The target is a bacterial HicB family antitoxin, from a type II toxin-antitoxin system: MYKYSMVMSWSEEDQAYIVSVPDLPGCMADGETPTETVENAEIIIQEWIETALEDGEEIPEPHLFSMPV

The starting binder is a nanobody: QVQLVESGGGLVQPGGSLRLSCAASGFTFDEFDQLEMGWFRQAPGQGLEAVAAIRIDLRRTYYADSVKGRFTISRDNSKNTLYLQMNSLRAEDTAVYYCAARPYAGNPFSTRMRYWGQGTLVTVSS

The site spans helices, strands and loops of the target, and it is rich in acidic side chains. The binder's CDR2 lies along the helical stretch from target Ile44 to Asp55. CDR3 covers the strands around target Ile18 and Asp30 and reaches the neighbouring loops, while CDR1 meets the backbone at target Gly26 and Met28. We number each chain sequentially, without an antibody numbering scheme.

Every structure and every binding outcome here is a computational prediction, and nothing has been measured. Each step mutates the best binder so far, which we call the incumbent.

We begin with Arg114Glu in CDR3, and computed binding goes down. The arginine forms salt bridges with target Glu13 and Asp14. The variant cannot be placed reliably on the target, but a glutamate here would presumably turn attraction into repulsion.

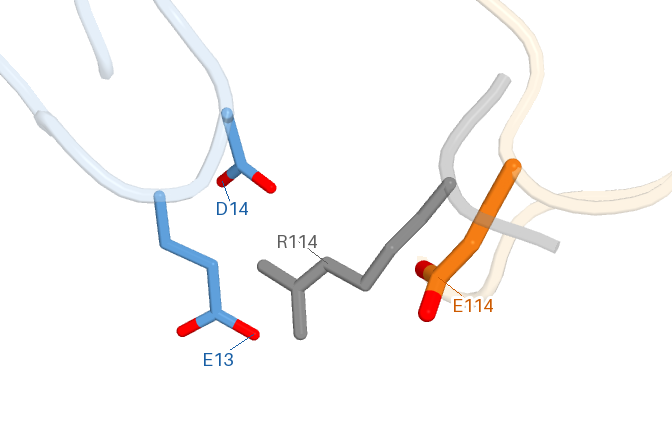
Arg114Glu beside target Glu13 and Asp14, with the old side chain in gray, the new one in orange and target residues in blue. Each close-up shows one of several predicted models, with close polar atoms joined by dashes; the discussion ignores those that don't recur across predictions.

Arg102Gly, also in CDR3, ranks worse. Glycine has no side chain to replace the arginine's salt bridge to target Asp30, and it may also loosen the loop. The predicted complex is too uncertain to separate those effects.

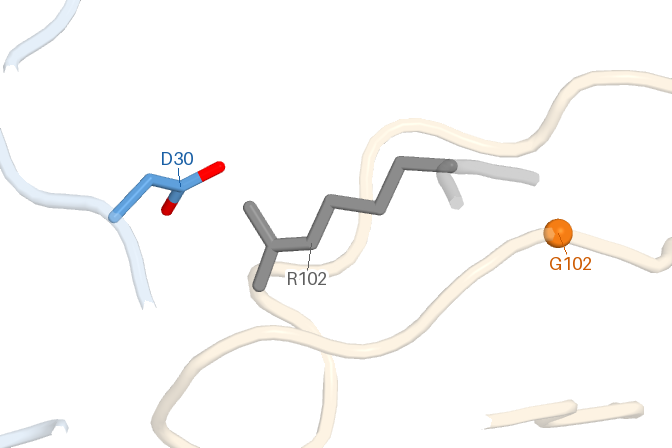
Arg102Gly with target Asp30.

Moving to CDR2, we try Leu58Asn, and computed binding falls. The leucine rests against target Glu47 and Trp48, while its backbone hydrogen bonds to target Thr51. No dependable arrangement emerges for the variant, though polar asparagine is probably a poorer partner for the tryptophan ring.

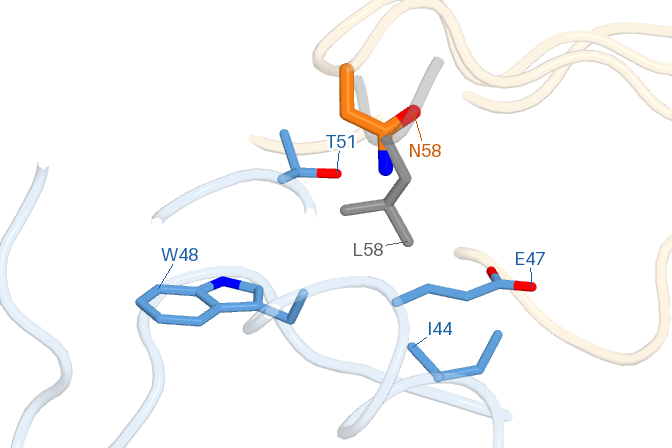
Leu58Asn among target Ile44, Glu47, Trp48 and Thr51.

Next door, Arg59Gln ranks far worse. The arginine pairs with Glu54 and Asp55 on the target helix, and without it the binder's placement becomes uncertain. Glutamine can still donate hydrogen bonds, which suggests that charge or reach is what goes missing.

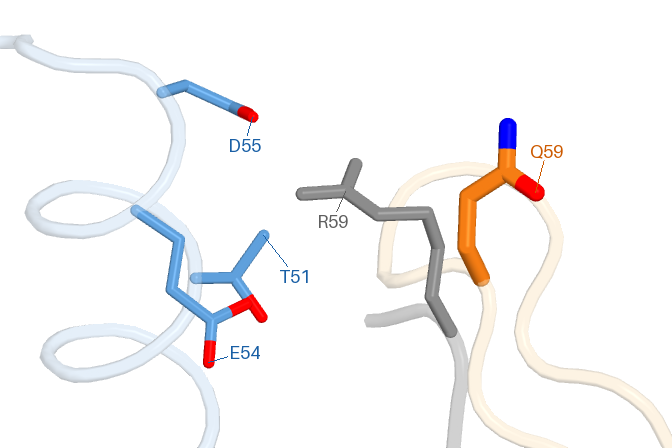
Arg59Gln near target Thr51, Glu54 and Asp55.

With Arg60His, computed binding goes down. This CDR2 arginine lies across target Glu47, forms salt bridges with Glu50 and Glu54, and hydrogen bonds to Thr51. Histidine is shorter and mostly neutral, so it is unlikely to span that set, although we have no trustworthy model of its contacts.

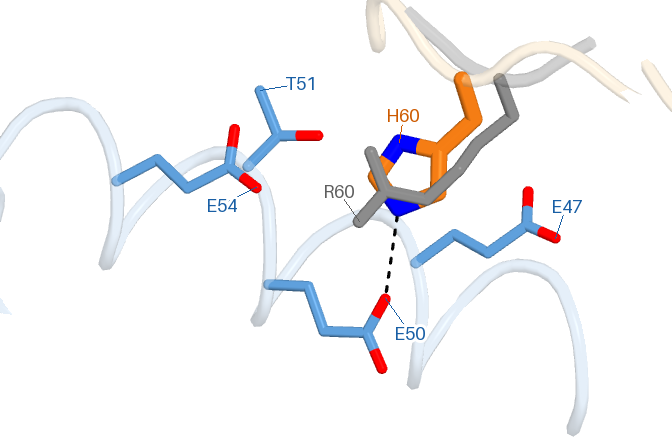
Arg60His facing target Glu47, Glu50, Thr51 and Glu54.

Tyr62Arg, still in CDR2, ranks worse, leaving the starting design as the incumbent. The tyrosine hydrogen bonds to target Glu47. An arginine might seem a natural partner for that glutamate, yet the variant has no convincing docked structure.

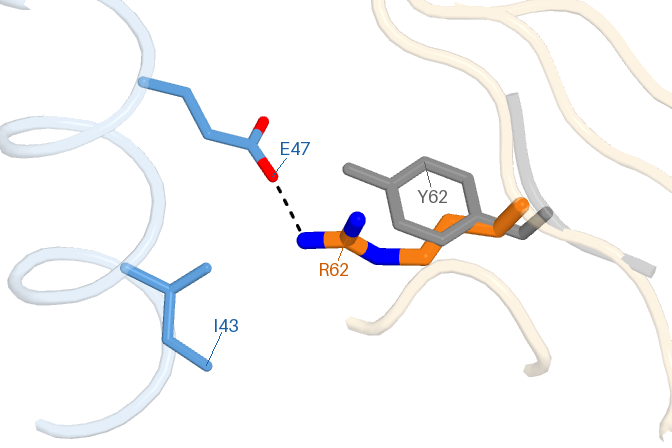
Tyr62Arg with target Ile43 and Glu47.

Back in CDR3, Tyr104Ile ranks better and becomes the incumbent. The tyrosine hydrogen bonds to target Asp14 and leans on Asp14, Ile18 and Asp30. Isoleucine gives up Asp14, keeps the others, and adds target Met28 and Ala29. A compact, branched hydrocarbon seems to suit this largely nonpolar patch of strand well enough to outweigh the lost hydrogen bond.

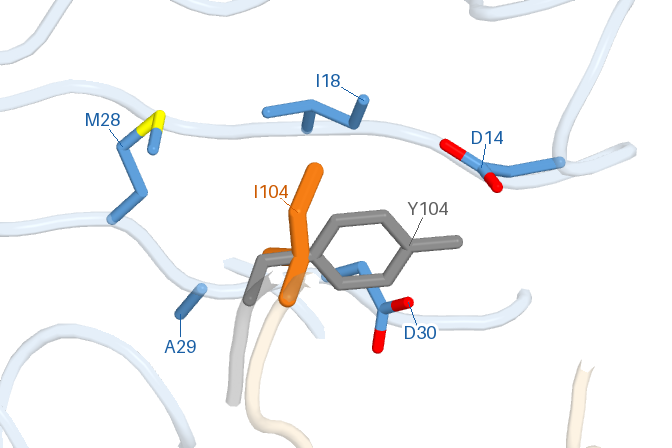
Tyr104Ile against target Asp14, Ile18, Met28, Ala29 and Asp30.

The next step is Asp57Arg/Ala105Phe, and computed binding is essentially unchanged. In CDR2, position 57 only grazes target Thr51 with either side chain. In CDR3, Phe105 keeps the alanine's backbone hydrogen bond to target Asp30 and adds packing against Ile44, while binder Gln34 settles against target Gly26. The added contacts bring no net benefit in this pair, so the incumbent stays.

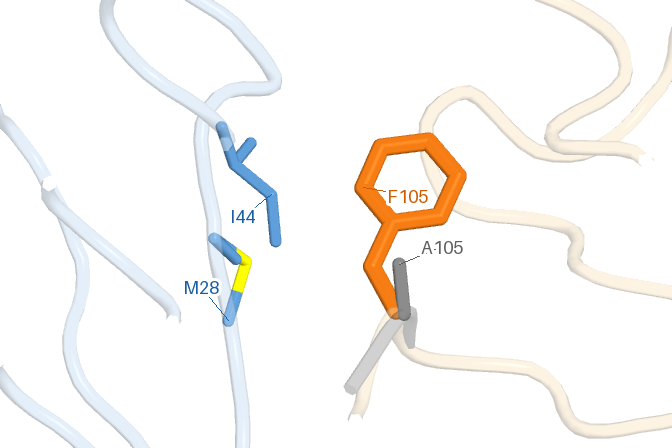
The Ala105Phe mutation of the pair, with target Met28 and Ile44.

Asp33Gly/Ile104Tyr ranks about level with the incumbent and is not kept. In CDR1, glycine loses most of the aspartate's contact with target Gly26. The restored tyrosine regains its hydrogen bond to target Asp14 but leaves Ala29. Since isoleucine wins the earlier direct comparison, the glycine may be compensating, though its contacts do not show how.

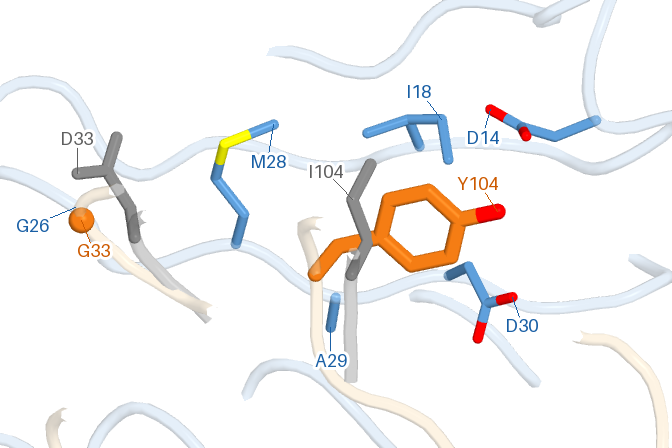
Asp33Gly/Ile104Tyr with target Asp14, Ile18, Gly26, Met28, Ala29 and Asp30.

Arg114Gln sends computed binding down sharply. Glutamine cannot form salt bridges with target Glu13 and Asp14, and the complex is no longer well defined. A neutral replacement loses here as an acidic one does, so the positive side chain itself appears to be valuable.

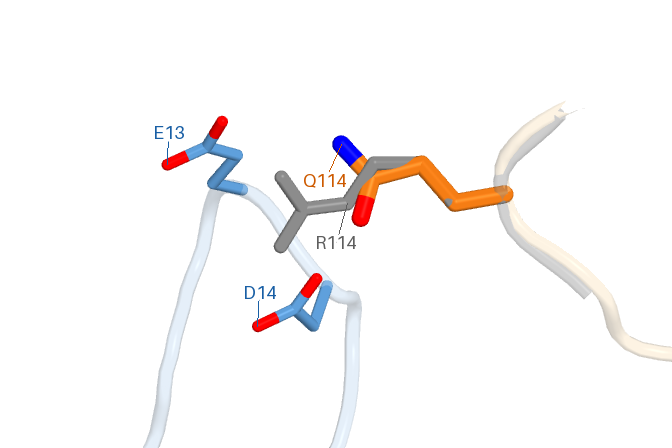
Arg114Gln laid onto the incumbent's pose, beside target Glu13 and Asp14.

Arg59Asn ranks far worse, with no reliable binding geometry. Like glutamine at this position, asparagine offers a neutral amide to target Glu54 and Asp55. Both results suggest that this acidic pair prefers a long, positively charged partner.

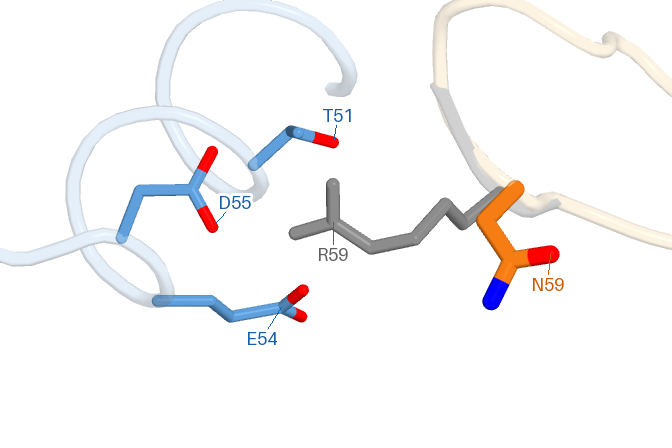
Arg59Asn superimposed on the incumbent's pose, near target Thr51, Glu54 and Asp55.

Now we take Ala105Phe alone, and computed binding goes up, so it joins Ile104 in the incumbent. The backbone hydrogen bond to target Asp30 persists, and the ring reaches target Ile44, plausibly burying more nonpolar surface. In CDR1, packing against target Gly26 passes from binder Asp33 to Gln34. Looking back, Asp57Arg probably cancels this benefit in the earlier pair, for reasons the contacts do not reveal.

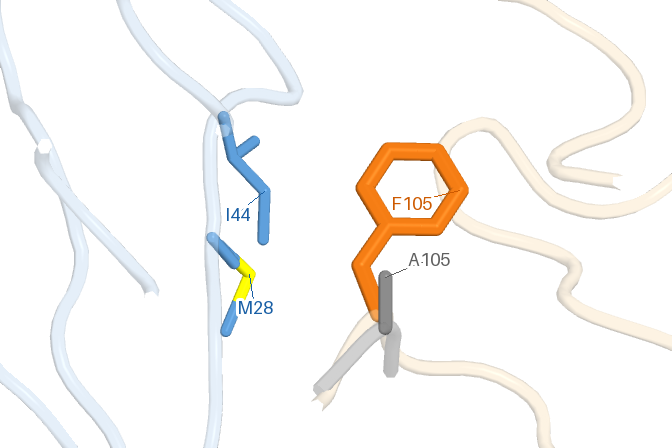
Ala105Phe with target Met28 and Ile44.

On this background, Arg102Tyr ranks far worse, and the prediction cannot place the binder with confidence. Neither tiny glycine nor bulky tyrosine substitutes for this arginine. The likely common cause is the missing salt bridge to target Asp30.

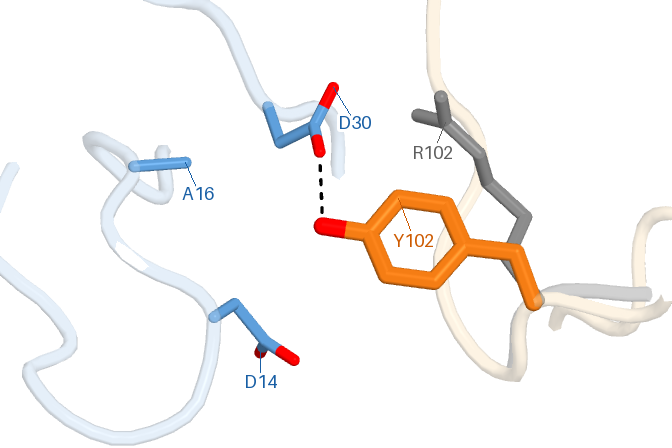
Arg102Tyr near target Asp14, Ala16 and Asp30.

We revisit Tyr62Arg on the present incumbent, and computed binding drops steeply. This time the model shows a salt bridge from Arg62 to target Glu47, and binder Arg55 gains packing against the same glutamate. Those contacts do not explain the loss. One possibility is that another arginine crowds positive charge around a glutamate already served by binder Arg55.

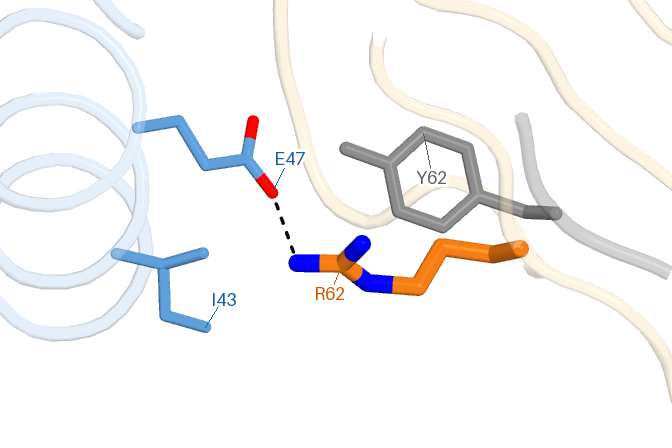
Tyr62Arg beside target Ile43 and Glu47.

Arg112Gln, in CDR3, ranks far worse. The arginine forms salt bridges with target Asp30 and Glu32 and rests against the latter. The variant's position is unresolved, but losing a countercharge for these acids is a reasonable explanation.

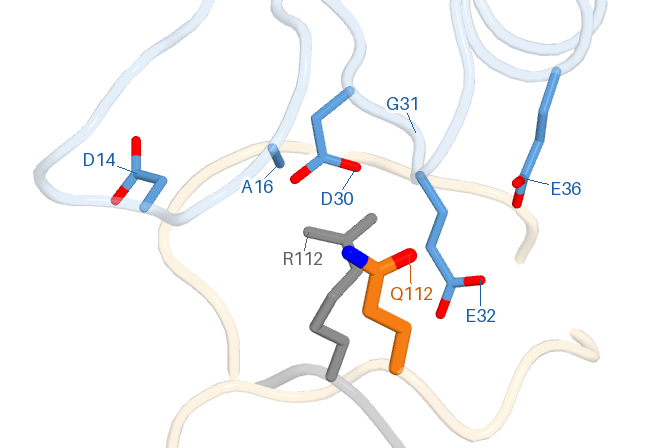
Arg112Gln amid target Asp14, Ala16, Asp30, Gly31, Glu32 and Glu36.

With Glu36Gln/Asn107Asp, computed binding goes up substantially, and both mutations enter the incumbent. Binder position 36, in CDR1, makes no consistent target contact before or after. In CDR3, Asn107 only brushes the target's Glu36 and Asn40, and the new aspartate sits close to that glutamate's like charge, which would ordinarily be unfavorable. The contacts therefore leave this gain unexplained. An effect on loop shape is conceivable, but we cannot credit either mutation separately.

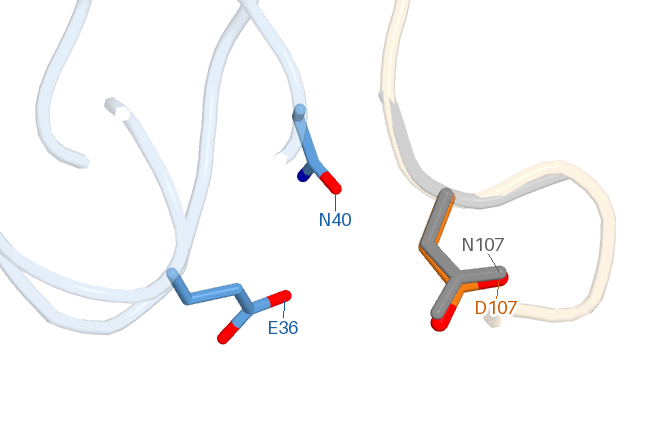
The Asn107Asp mutation of the pair, with target Glu36 and Asn40.

Tyr62Thr/Ile104Tyr ranks far worse. Threonine, apparently too short, loses the hydrogen bond to target Glu47. Tyr104 recovers target Asp14 at the expense of Met28 and Ala29, and binder Gln34 loses its hydrogen bond to the backbone of target Gly26. Both mutations may contribute, in proportions we cannot tell.

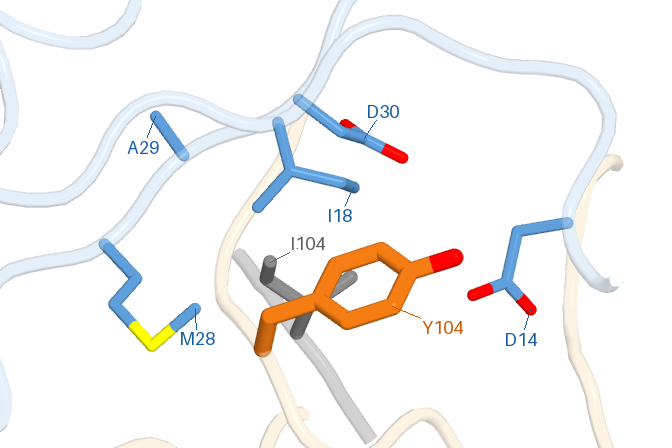
The Ile104Tyr mutation of the pair, with target Asp14, Ile18, Met28, Ala29 and Asp30.

Arg59Lys takes computed binding down, so the arginine stays. Lysine holds the salt bridge to target Asp55 but lets go of Glu54, and binder Gln34 again loses its hydrogen bond to target Gly26. Charge alone seems insufficient here, perhaps because arginine's broad guanidinium group can engage the neighbouring acids together.

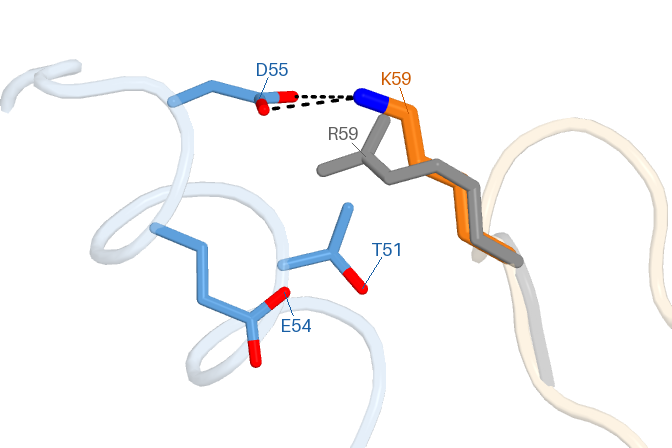
Arg59Lys facing target Thr51, Glu54 and Asp55.

The best design overall carries Glu36Gln/Tyr104Ile/Ala105Phe/Asn107Asp. It ranks far better than the start, and its interface is predicted with confidence. Its sequence is: QVQLVESGGGLVQPGGSLRLSCAASGFTFDEFDQLQMGWFRQAPGQGLEAVAAIRIDLRRTYYADSVKGRFTISRDNSKNTLYLQMNSLRAEDTAVYYCAARPIFGDPFSTRMRYWGQGTLVTVSS

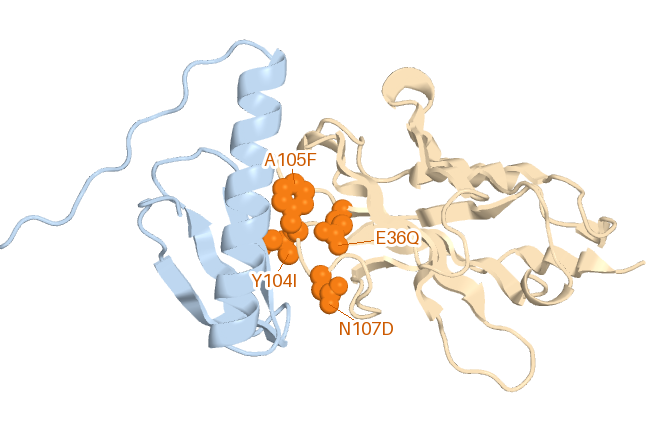
The whole final complex, with the target in pale blue, the binder in pale orange and the side chains that differ from the start as orange spheres.

So what does this target want from a binder? The predictions favor arginines matched to its acidic clusters. In CDR2, Arg59 faces target Glu54 and Asp55, and Arg60 faces target Glu50 and Glu54. In CDR3, Arg102 meets target Asp30, Arg112 meets target Asp30 and Glu32, and Arg114 meets target Glu13 and Asp14. Binder Arg55 and Gln34 also contact the target, though no step tests them.

Between those charges, the predictions favor nonpolar side chains: leucine at 58 against target Trp48, isoleucine at 104 over target Ile18, Met28 and Ala29, and phenylalanine at 105 against target Ile44. They also favor tyrosine at 62 as a partner for target Glu47, and binder Gln36 with Asp107 as a pair, without a clear structural reason.

The changes to avoid, on this computed evidence, are replacing the tested arginines, even with lysine at 59, and putting a small polar residue at 58. Nor is extra positive charge automatically useful on this acidic surface, since arginine at 62 ranks worse than tyrosine even when it forms a salt bridge.